User: Which surface of this bacterial GIY-YIG domain-containing protein does the nanobody cover?

Target: MQYYVYMLRSLKDNNLYVGISHNPSIRVTQHNAGKTSSTKSRRPFVLIYKELYPSRIEAREREKYLKSYAGSKEKMQILENIGV

Starting nanobody: QVQLQESGGGLVQAGGSLRLSCAASGRTSSINSMGWFRKAPGKEREFVAAINLVRDKTYYADSVKGRFAFSRDNAKNTVYLQMNSLKPEDTAVYYCVATTAAIGSGYHSSYFDYWGQGTQVTVSS

Co-folded model of the target and the binder:
């Protein structure tokens, strides 16, 4: 089953949030409705990027990389390439 | 809201070359992957080549590696498929495809939201 790694930008603090879902559009709506305690105080969010993988395992490995110190340079490159 | 228009198909002798073009129009700023699929009579749609536009990374099916080259112009609204050393088994309708997702791995036809009308490539022996 395919999964997305997605990136949100908080309009409150301008920082990123990285997650996985098979429907990032629905997931961002859930975040903005306050249904996720770890992001509730940072609302509202906008979806700025999504990457598609054929499995949850591959998406989770990518998510872990992008959340790590080693992945921070690539996150910034992605933001530059999509113009945000 | 994205339209894709292929061109450059035709009839060519085996060993010859063709260059396919695909122009994208509409809301193209959201497109993060583009590529080519092909459909031959009696066969399922087959992945040919694609680019992840965010990572600037190009991927090829094993059957075309070394013979086909994917490229794009500076506007990023047009992609090309240079097809060299053509064989009769390359005969197919070639479809330009696009999607809003940056594809990390795996190139299934269901990943692409937008499809062109297709252009016929016929390779004679």
């Amino acid at each position: 089953m395919q999964y997305y790694v997605y990136m949100l930008r908080s309009l409150k603090d301008n920082n990123l949030y990285v997650g996985i879902s098979h429907n990032p559009s629905i997931r961002v709506t859930q975040h903005n409705a306050g249904k996720t305690s770890s992001t509730k105080s940072r609302r509202p969010f906008v979806l700025i990027y999504k990457e598609l993988y054929p499995s949850r395992i591959e998406a989770r490995e990518r998510e872990k990389y992008l959340k790590s110190y080693a992945g921070s340079k690539e996150k910034m490159q992605i933001l530059e390439n999509i113009g945000v | 809201q994205v339209q894709l228009q292929e061109s450059g198909g035709g009839l060519v002798q085996a060993g010859g070359s063709l260059r396919l073009s695909c122009a994208a129009s509409g809301r193209t700023s959201s497109i993060n992957s583009m590529g080519w699929f092909r459909k031959a009579p009696g066969k399922e749609r087959e992945f040919v080549a694609a680019i992840n536009l965010v990572r600037d990374k190009t991927y090829y099916a094993d059957s075309v590696k070394g013979r086909f080259a994917f490229s794009r112009d500076n506007a990023k609204n047009t992609v090309y498929l240079q097809m060299n050393s053509l064989k009769p088994e390359d005969t197919a309708v070639y479809y330009c495809v696009a999607t809003t997702a940056a594809i990390g791995s795996g190139y299934h036809s269901s990943y692409f939201d937008y499809w062109g009308q297709g252009t016929q490539v016929t390779v004679s022996s």

Advisor: It covers an exposed strand and the helical surface beside it. The nanobody's CDR3 loop pairs with the backbone of target K50 and L52. In CDR2, V54 rests against target Y49, I78 and I82, while R55 forms a salt bridge with target E74. Numbering is sequential along each chain, and all mutations are in the nanobody. Structures and binding effects here are computed, with no experimental measurements behind them.

User: Taking that as the parent sequence, what is your verdict on R55Y, I103V, G104W and Y111P together?

Advisor: Unfavourable; predicted binding goes down. The mutant has no reliable placement on the target. It removes R55's charge and Y111's ring, which lies against target Q2 and L52, and adds bulk where G104 pairs with L52. Any of these could contribute.

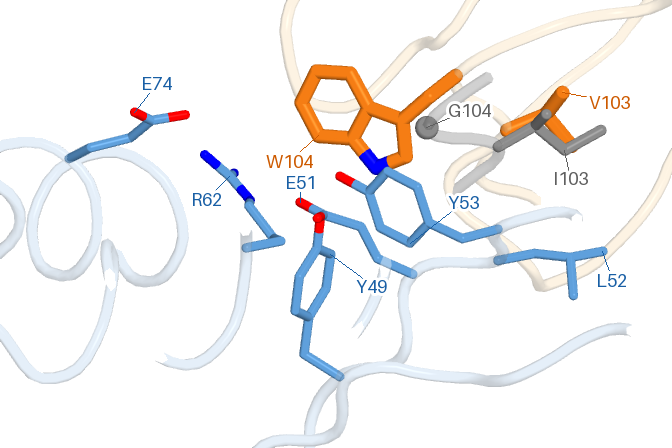
G104W and I103V are overlaid on the parent pose near target L52 and Y53, with old side chains gray, new ones orange and target residues blue. These views use one predicted model apiece and draw its polar contacts as dashes; a bond that most other predictions lack is treated as absent in the text.

User: Is binding lower or higher after H108N and Y111F?

Advisor: Neither; it is predicted to be essentially the same, so the parent stays. F111 keeps target Q2 and L52 and adds P54, while position 108 makes no lasting contact either way. Elsewhere, R55 gains a salt bridge to target E51, but V54 loses I78 and A102 loses its backbone bond to K50.

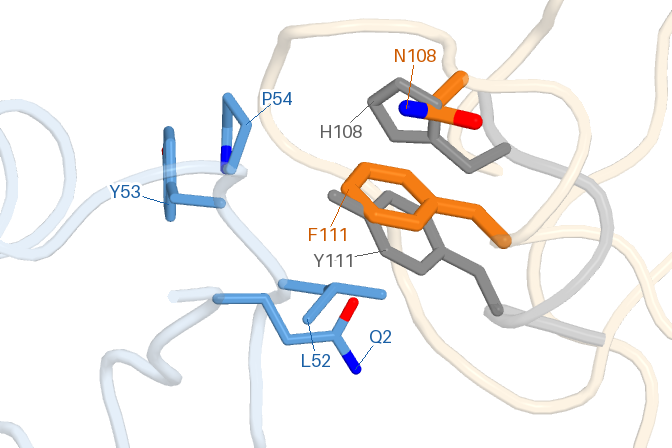
Y111F and H108N are shown with target Q2, L52, Y53 and P54.

User: My colleague thinks the V54Y, G104F mutant binds more poorly. Is that true?

Advisor: Yes, the prediction agrees, and the docking becomes uncertain. Large rings may crowd V54's hydrophobic patch or G104's close approach to the target strand.

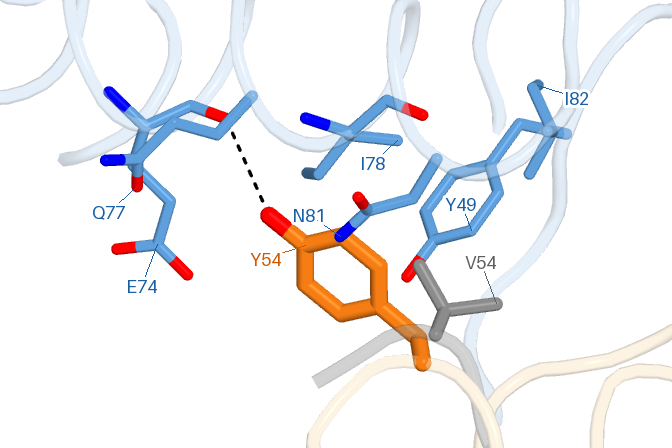
V54Y is shown with target Y49, I78, N81 and I82.

User: Do G104S and Y111W leave binding better or worse?

Advisor: Far better in the prediction, making this the parent sequence. W111 keeps target Q2 and L52, reaches Y53 and P54, and hydrogen-bonds to Q2. S104 lacks glycine's backbone bond to L52, and S105 loses its bond to target E58, but T100 gains one to K50 and A101 meets Y4. The broader indole plausibly helps, though the mutations are not separated.

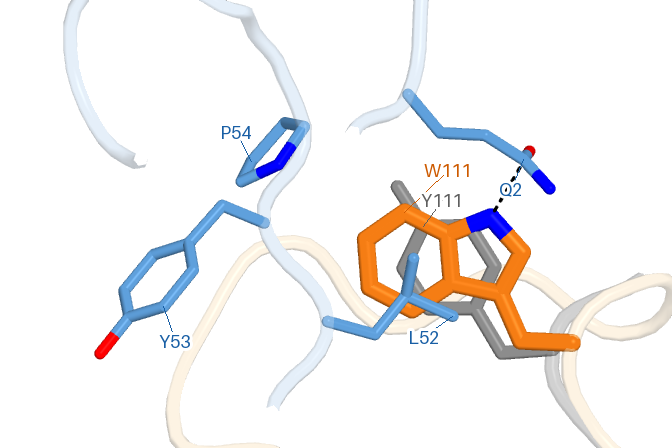
Y111W is shown with target Q2, L52, Y53 and P54.

User: With N32K, does the nanobody become less sticky?

Advisor: Yes, it is predicted to be much less sticky. N32, in CDR1, only grazes target Y49 and I82, so its contacts do not explain why the mutant finds no dependable pose.

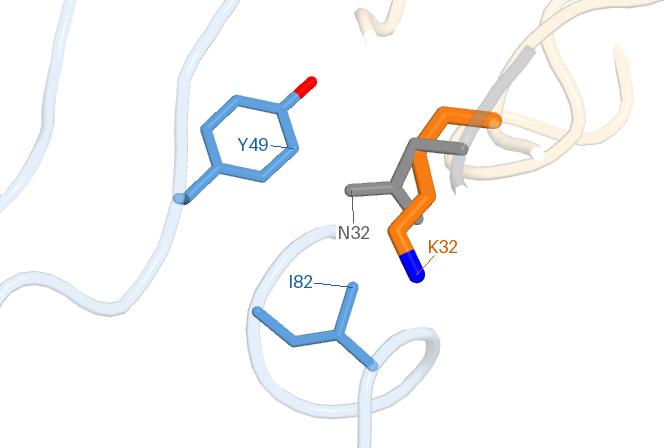
N32K is shown with target Y49 and I82.

User: Classify binding after T100D and A102Y as increased, decreased or unchanged.

Advisor: Sharply decreased in the model, with no clear binding geometry. In the parent, T100 bonds to target K50, and A102 fits against Y49 and E51 while pairing with the strand. Tyrosine may be too large there, but this pair cannot assign blame.

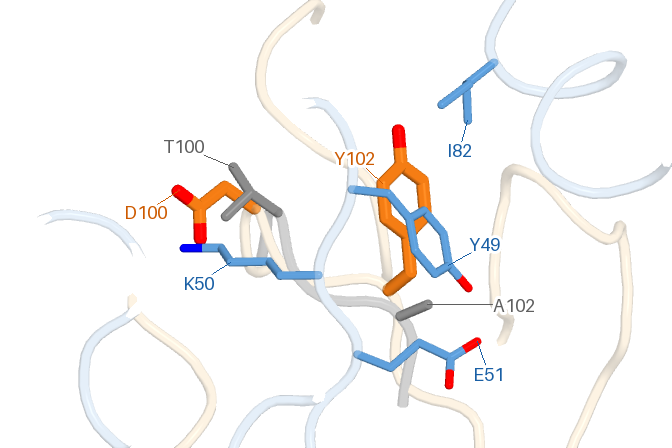
A102Y and T100D are shown with target Y49, K50, E51 and I82.

User: What is your verdict on S105T?

Advisor: Strongly unfavourable; predicted binding falls. Serine brushes target P54 and E58, and threonine adds only a faint touch of Y53. The contacts leave the drop unexplained, though a branched side chain might strain the loop.

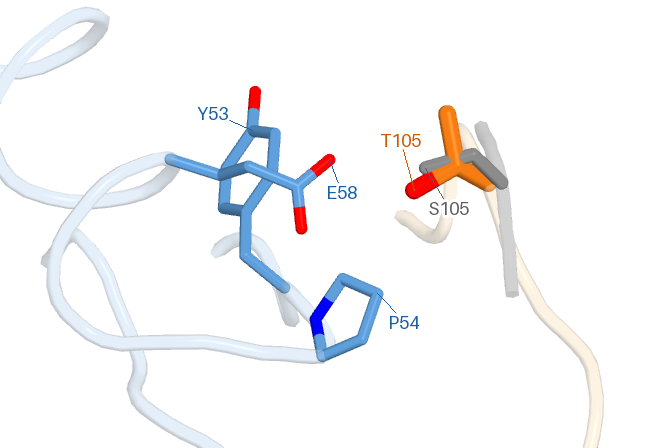
S105T is shown with target Y53, P54 and E58.

User: Is binding lower or higher after N32Q, V54R, A101L and A102S?

Advisor: Much lower, as computed, and the pose is unresolved. Arginine brings charge to V54's hydrophobic patch, while both alanines lying against the target strand grow. Either change could disrupt the fit.

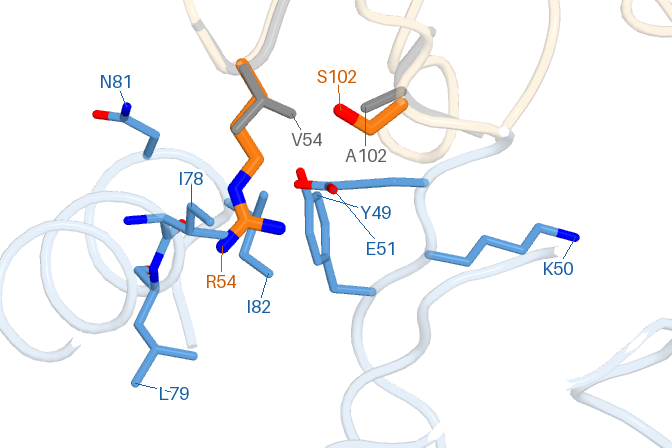
V54R and A102S are overlaid on the parent pose near target Y49, K50, I78 and I82.

User: My colleague expects weaker binding from N32Y, I103L, S105V and G106M. Do you agree?

Advisor: Yes, it is predicted to be far weaker, without a trustworthy pose. I103 leans on target L52 in the parent, while the other three make only glancing contacts. Changing so much of CDR3 may alter its shape.

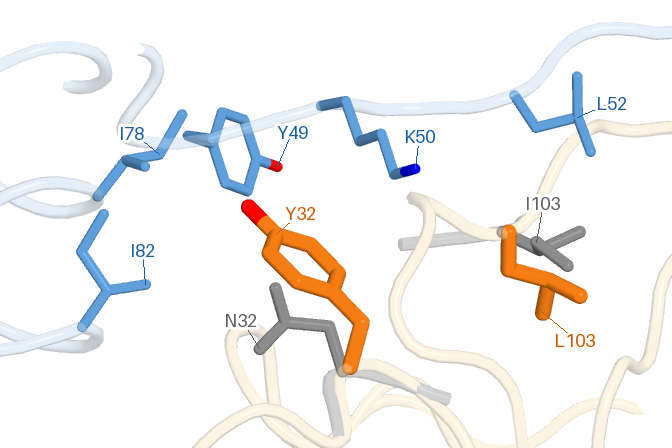
N32Y and I103L are overlaid on the parent pose near target Y49, L52 and I82.

User: Does A101D leave binding better or worse?

Advisor: Far worse in the prediction, which cannot place the nanobody with confidence. A101's methyl sits against target Y4 and K50. Despite the nearby lysine, a carboxylate probably pays too much to shed water in that snug spot.

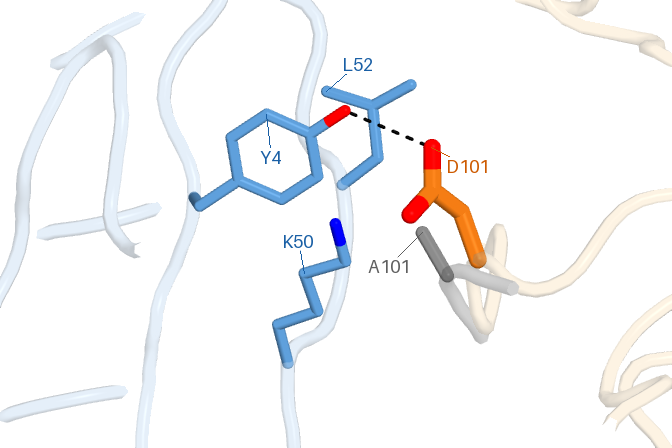
A101D is shown with target Y4, K50 and L52.

User: Do N32T, V54I, I103F and S105G make it less sticky?

Advisor: Yes, modelled binding drops steeply and no definite pose emerges. The hydrophobic contacts at 54 and 103 both get bulkier residues, and glycine may loosen CDR3, but the cause is not isolated.

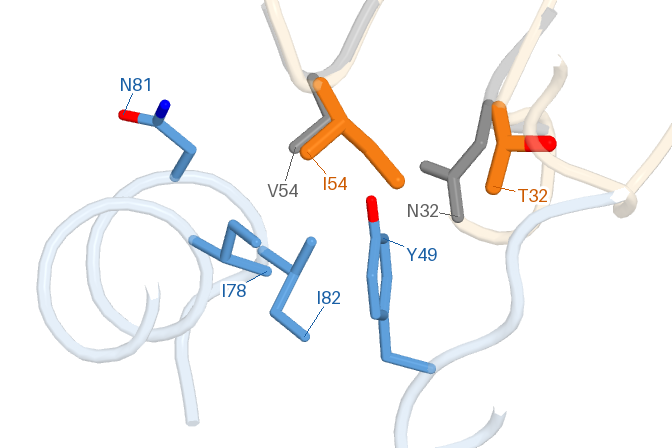
V54I and N32T are overlaid on the parent pose near target Y49, I78, N81 and I82.

User: How would you classify N32K, V54I, T100I and W111F together?

Advisor: Predicted binding is greatly decreased, with the placement in doubt. The new side chains cannot make T100's hydrogen bond to target K50 or W111's to Q2, and N32K alone already hurts this parent.

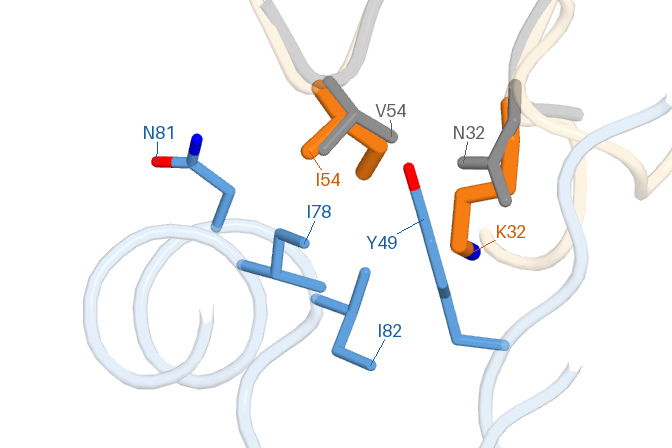
V54I and N32K are shown with target Y49, I78, N81 and I82.

User: What is your verdict on Y107E?

Advisor: Favourable; predicted binding goes up, and this becomes the parent. Neither residue holds a contact with the target, so the effect seems indirect, perhaps through CDR3 shape. S104 now bonds to the backbone of target L52 through both its backbone and its hydroxyl. A101 also gains L52, while I103's packing there and W111's against Q2 fade.

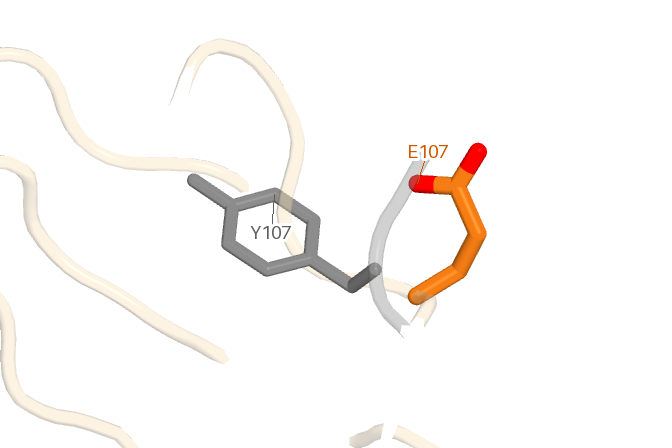
Y107E is shown with no target residue close enough to draw.

User: Is binding lower or higher after I103D?

Advisor: Far lower by prediction, with no settled pose. I103 only skims target L52 now, so lost packing explains little. A charge beside the paired strand may be costly, or isoleucine may support the loop.

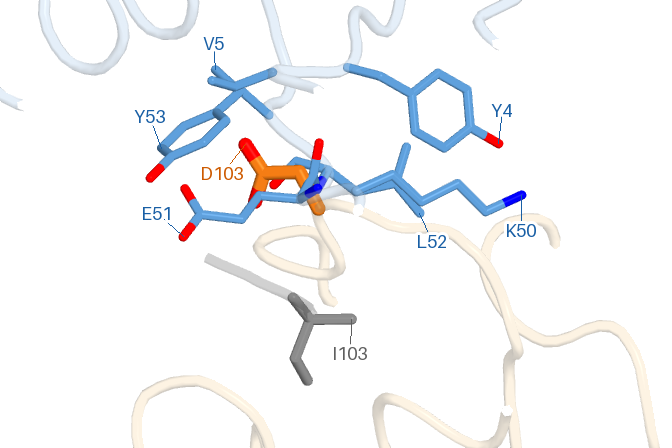
I103D is overlaid on the parent pose near target K50, E51, L52 and Y53.

User: My colleague suspects S104A binds more poorly. Is that so?

Advisor: Yes, computed binding is weaker. Alanine keeps the backbone bond to target L52 and the contact with Y53, but loses the hydroxyl's bond to the L52 backbone, which likely accounts for the difference.

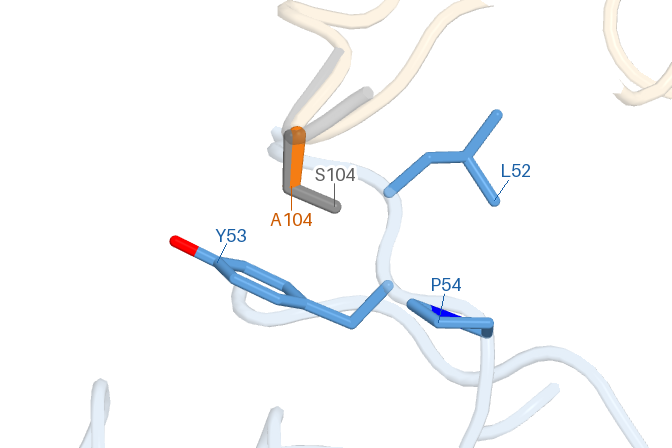
S104A is shown with target L52, Y53 and P54.

User: Does T100D on its own leave binding better or worse?

Advisor: Better in the prediction, so it joins the parent sequence. The hydrogen bond to target K50 becomes a salt bridge, pairing opposite charges. That points to A102Y as the earlier pair's problem, although the parent has since changed.

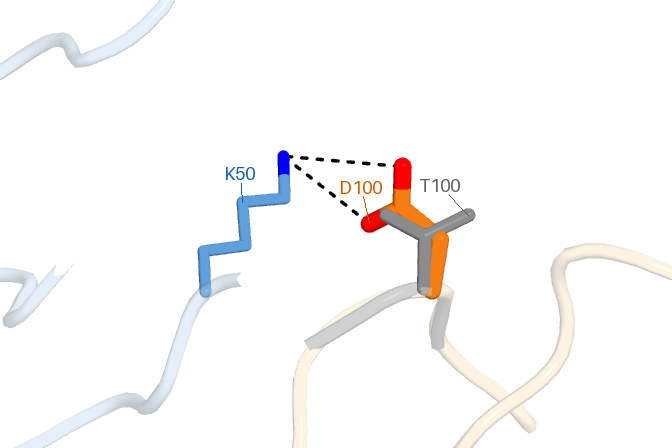
T100D is shown with target K50.

User: With S30I, N32K, K57I and H108Y, is it less sticky?

Advisor: No, it is predicted to be stickier, and all four are kept. K32 now rests on target I82, where N32 had no stable contact, and Y108 lies against P54, which histidine only brushed. Positions 30 and 57 make no persistent contact before or after. No single mutation earns the credit, and N32K's earlier loss suggests it depends on context.

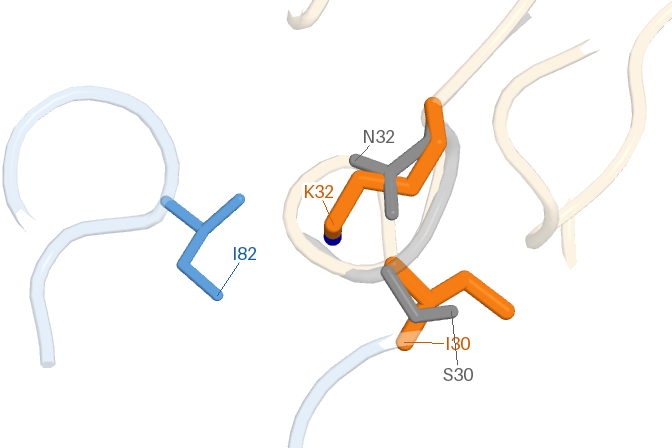
N32K and S30I are shown with target I82.

User: Which design is best overall, and what does this target want?

Advisor: That last mutant is best, with a confidently modelled interface and far better predicted binding than the start.

Final nanobody: QVQLQESGGGLVQAGGSLRLSCAASGRTSIIKSMGWFRKAPGKEREFVAAINLVRDITYYADSVKGRFAFSRDNAKNTVYLQMNSLKPEDTAVYYCVATDAAISSGEYSSWFDYWGQGTQVTVSS

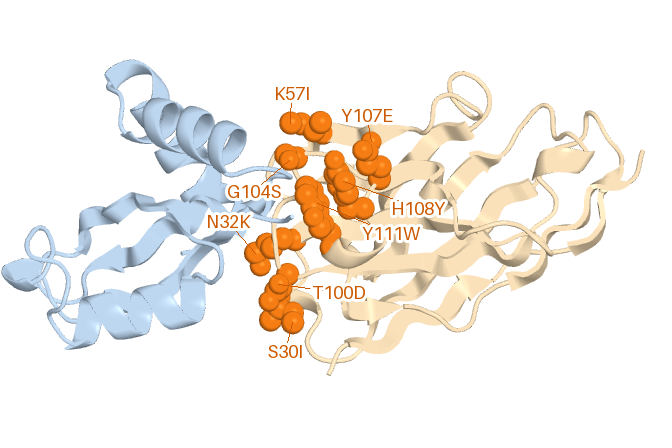
The final complex shows the target in pale blue, the nanobody in pale orange and side chains changed from the start as orange spheres.

The predictions favor a CDR3 that pairs with the target strand at K50 and L52, using small alanines at 101 and 102 and a serine at 104 whose hydroxyl adds a hydrogen bond. Around these, they favor aspartate at 100 opposite target K50, tryptophan at 111 across target Q2, L52, Y53 and P54, and glutamate over tyrosine at 107, away from direct contact. In CDR2, compact V54 covers target Y49, I78 and I82, and R55 pairs with E74. K32 and Y108 extend the edges, though they help only as part of a group so far.

The predictions argue against aspartate at 101 or 103 and threonine at 105. Larger residues at 54 or 102 and aromatic rings at 104 also look risky, although that evidence comes only from combined mutations.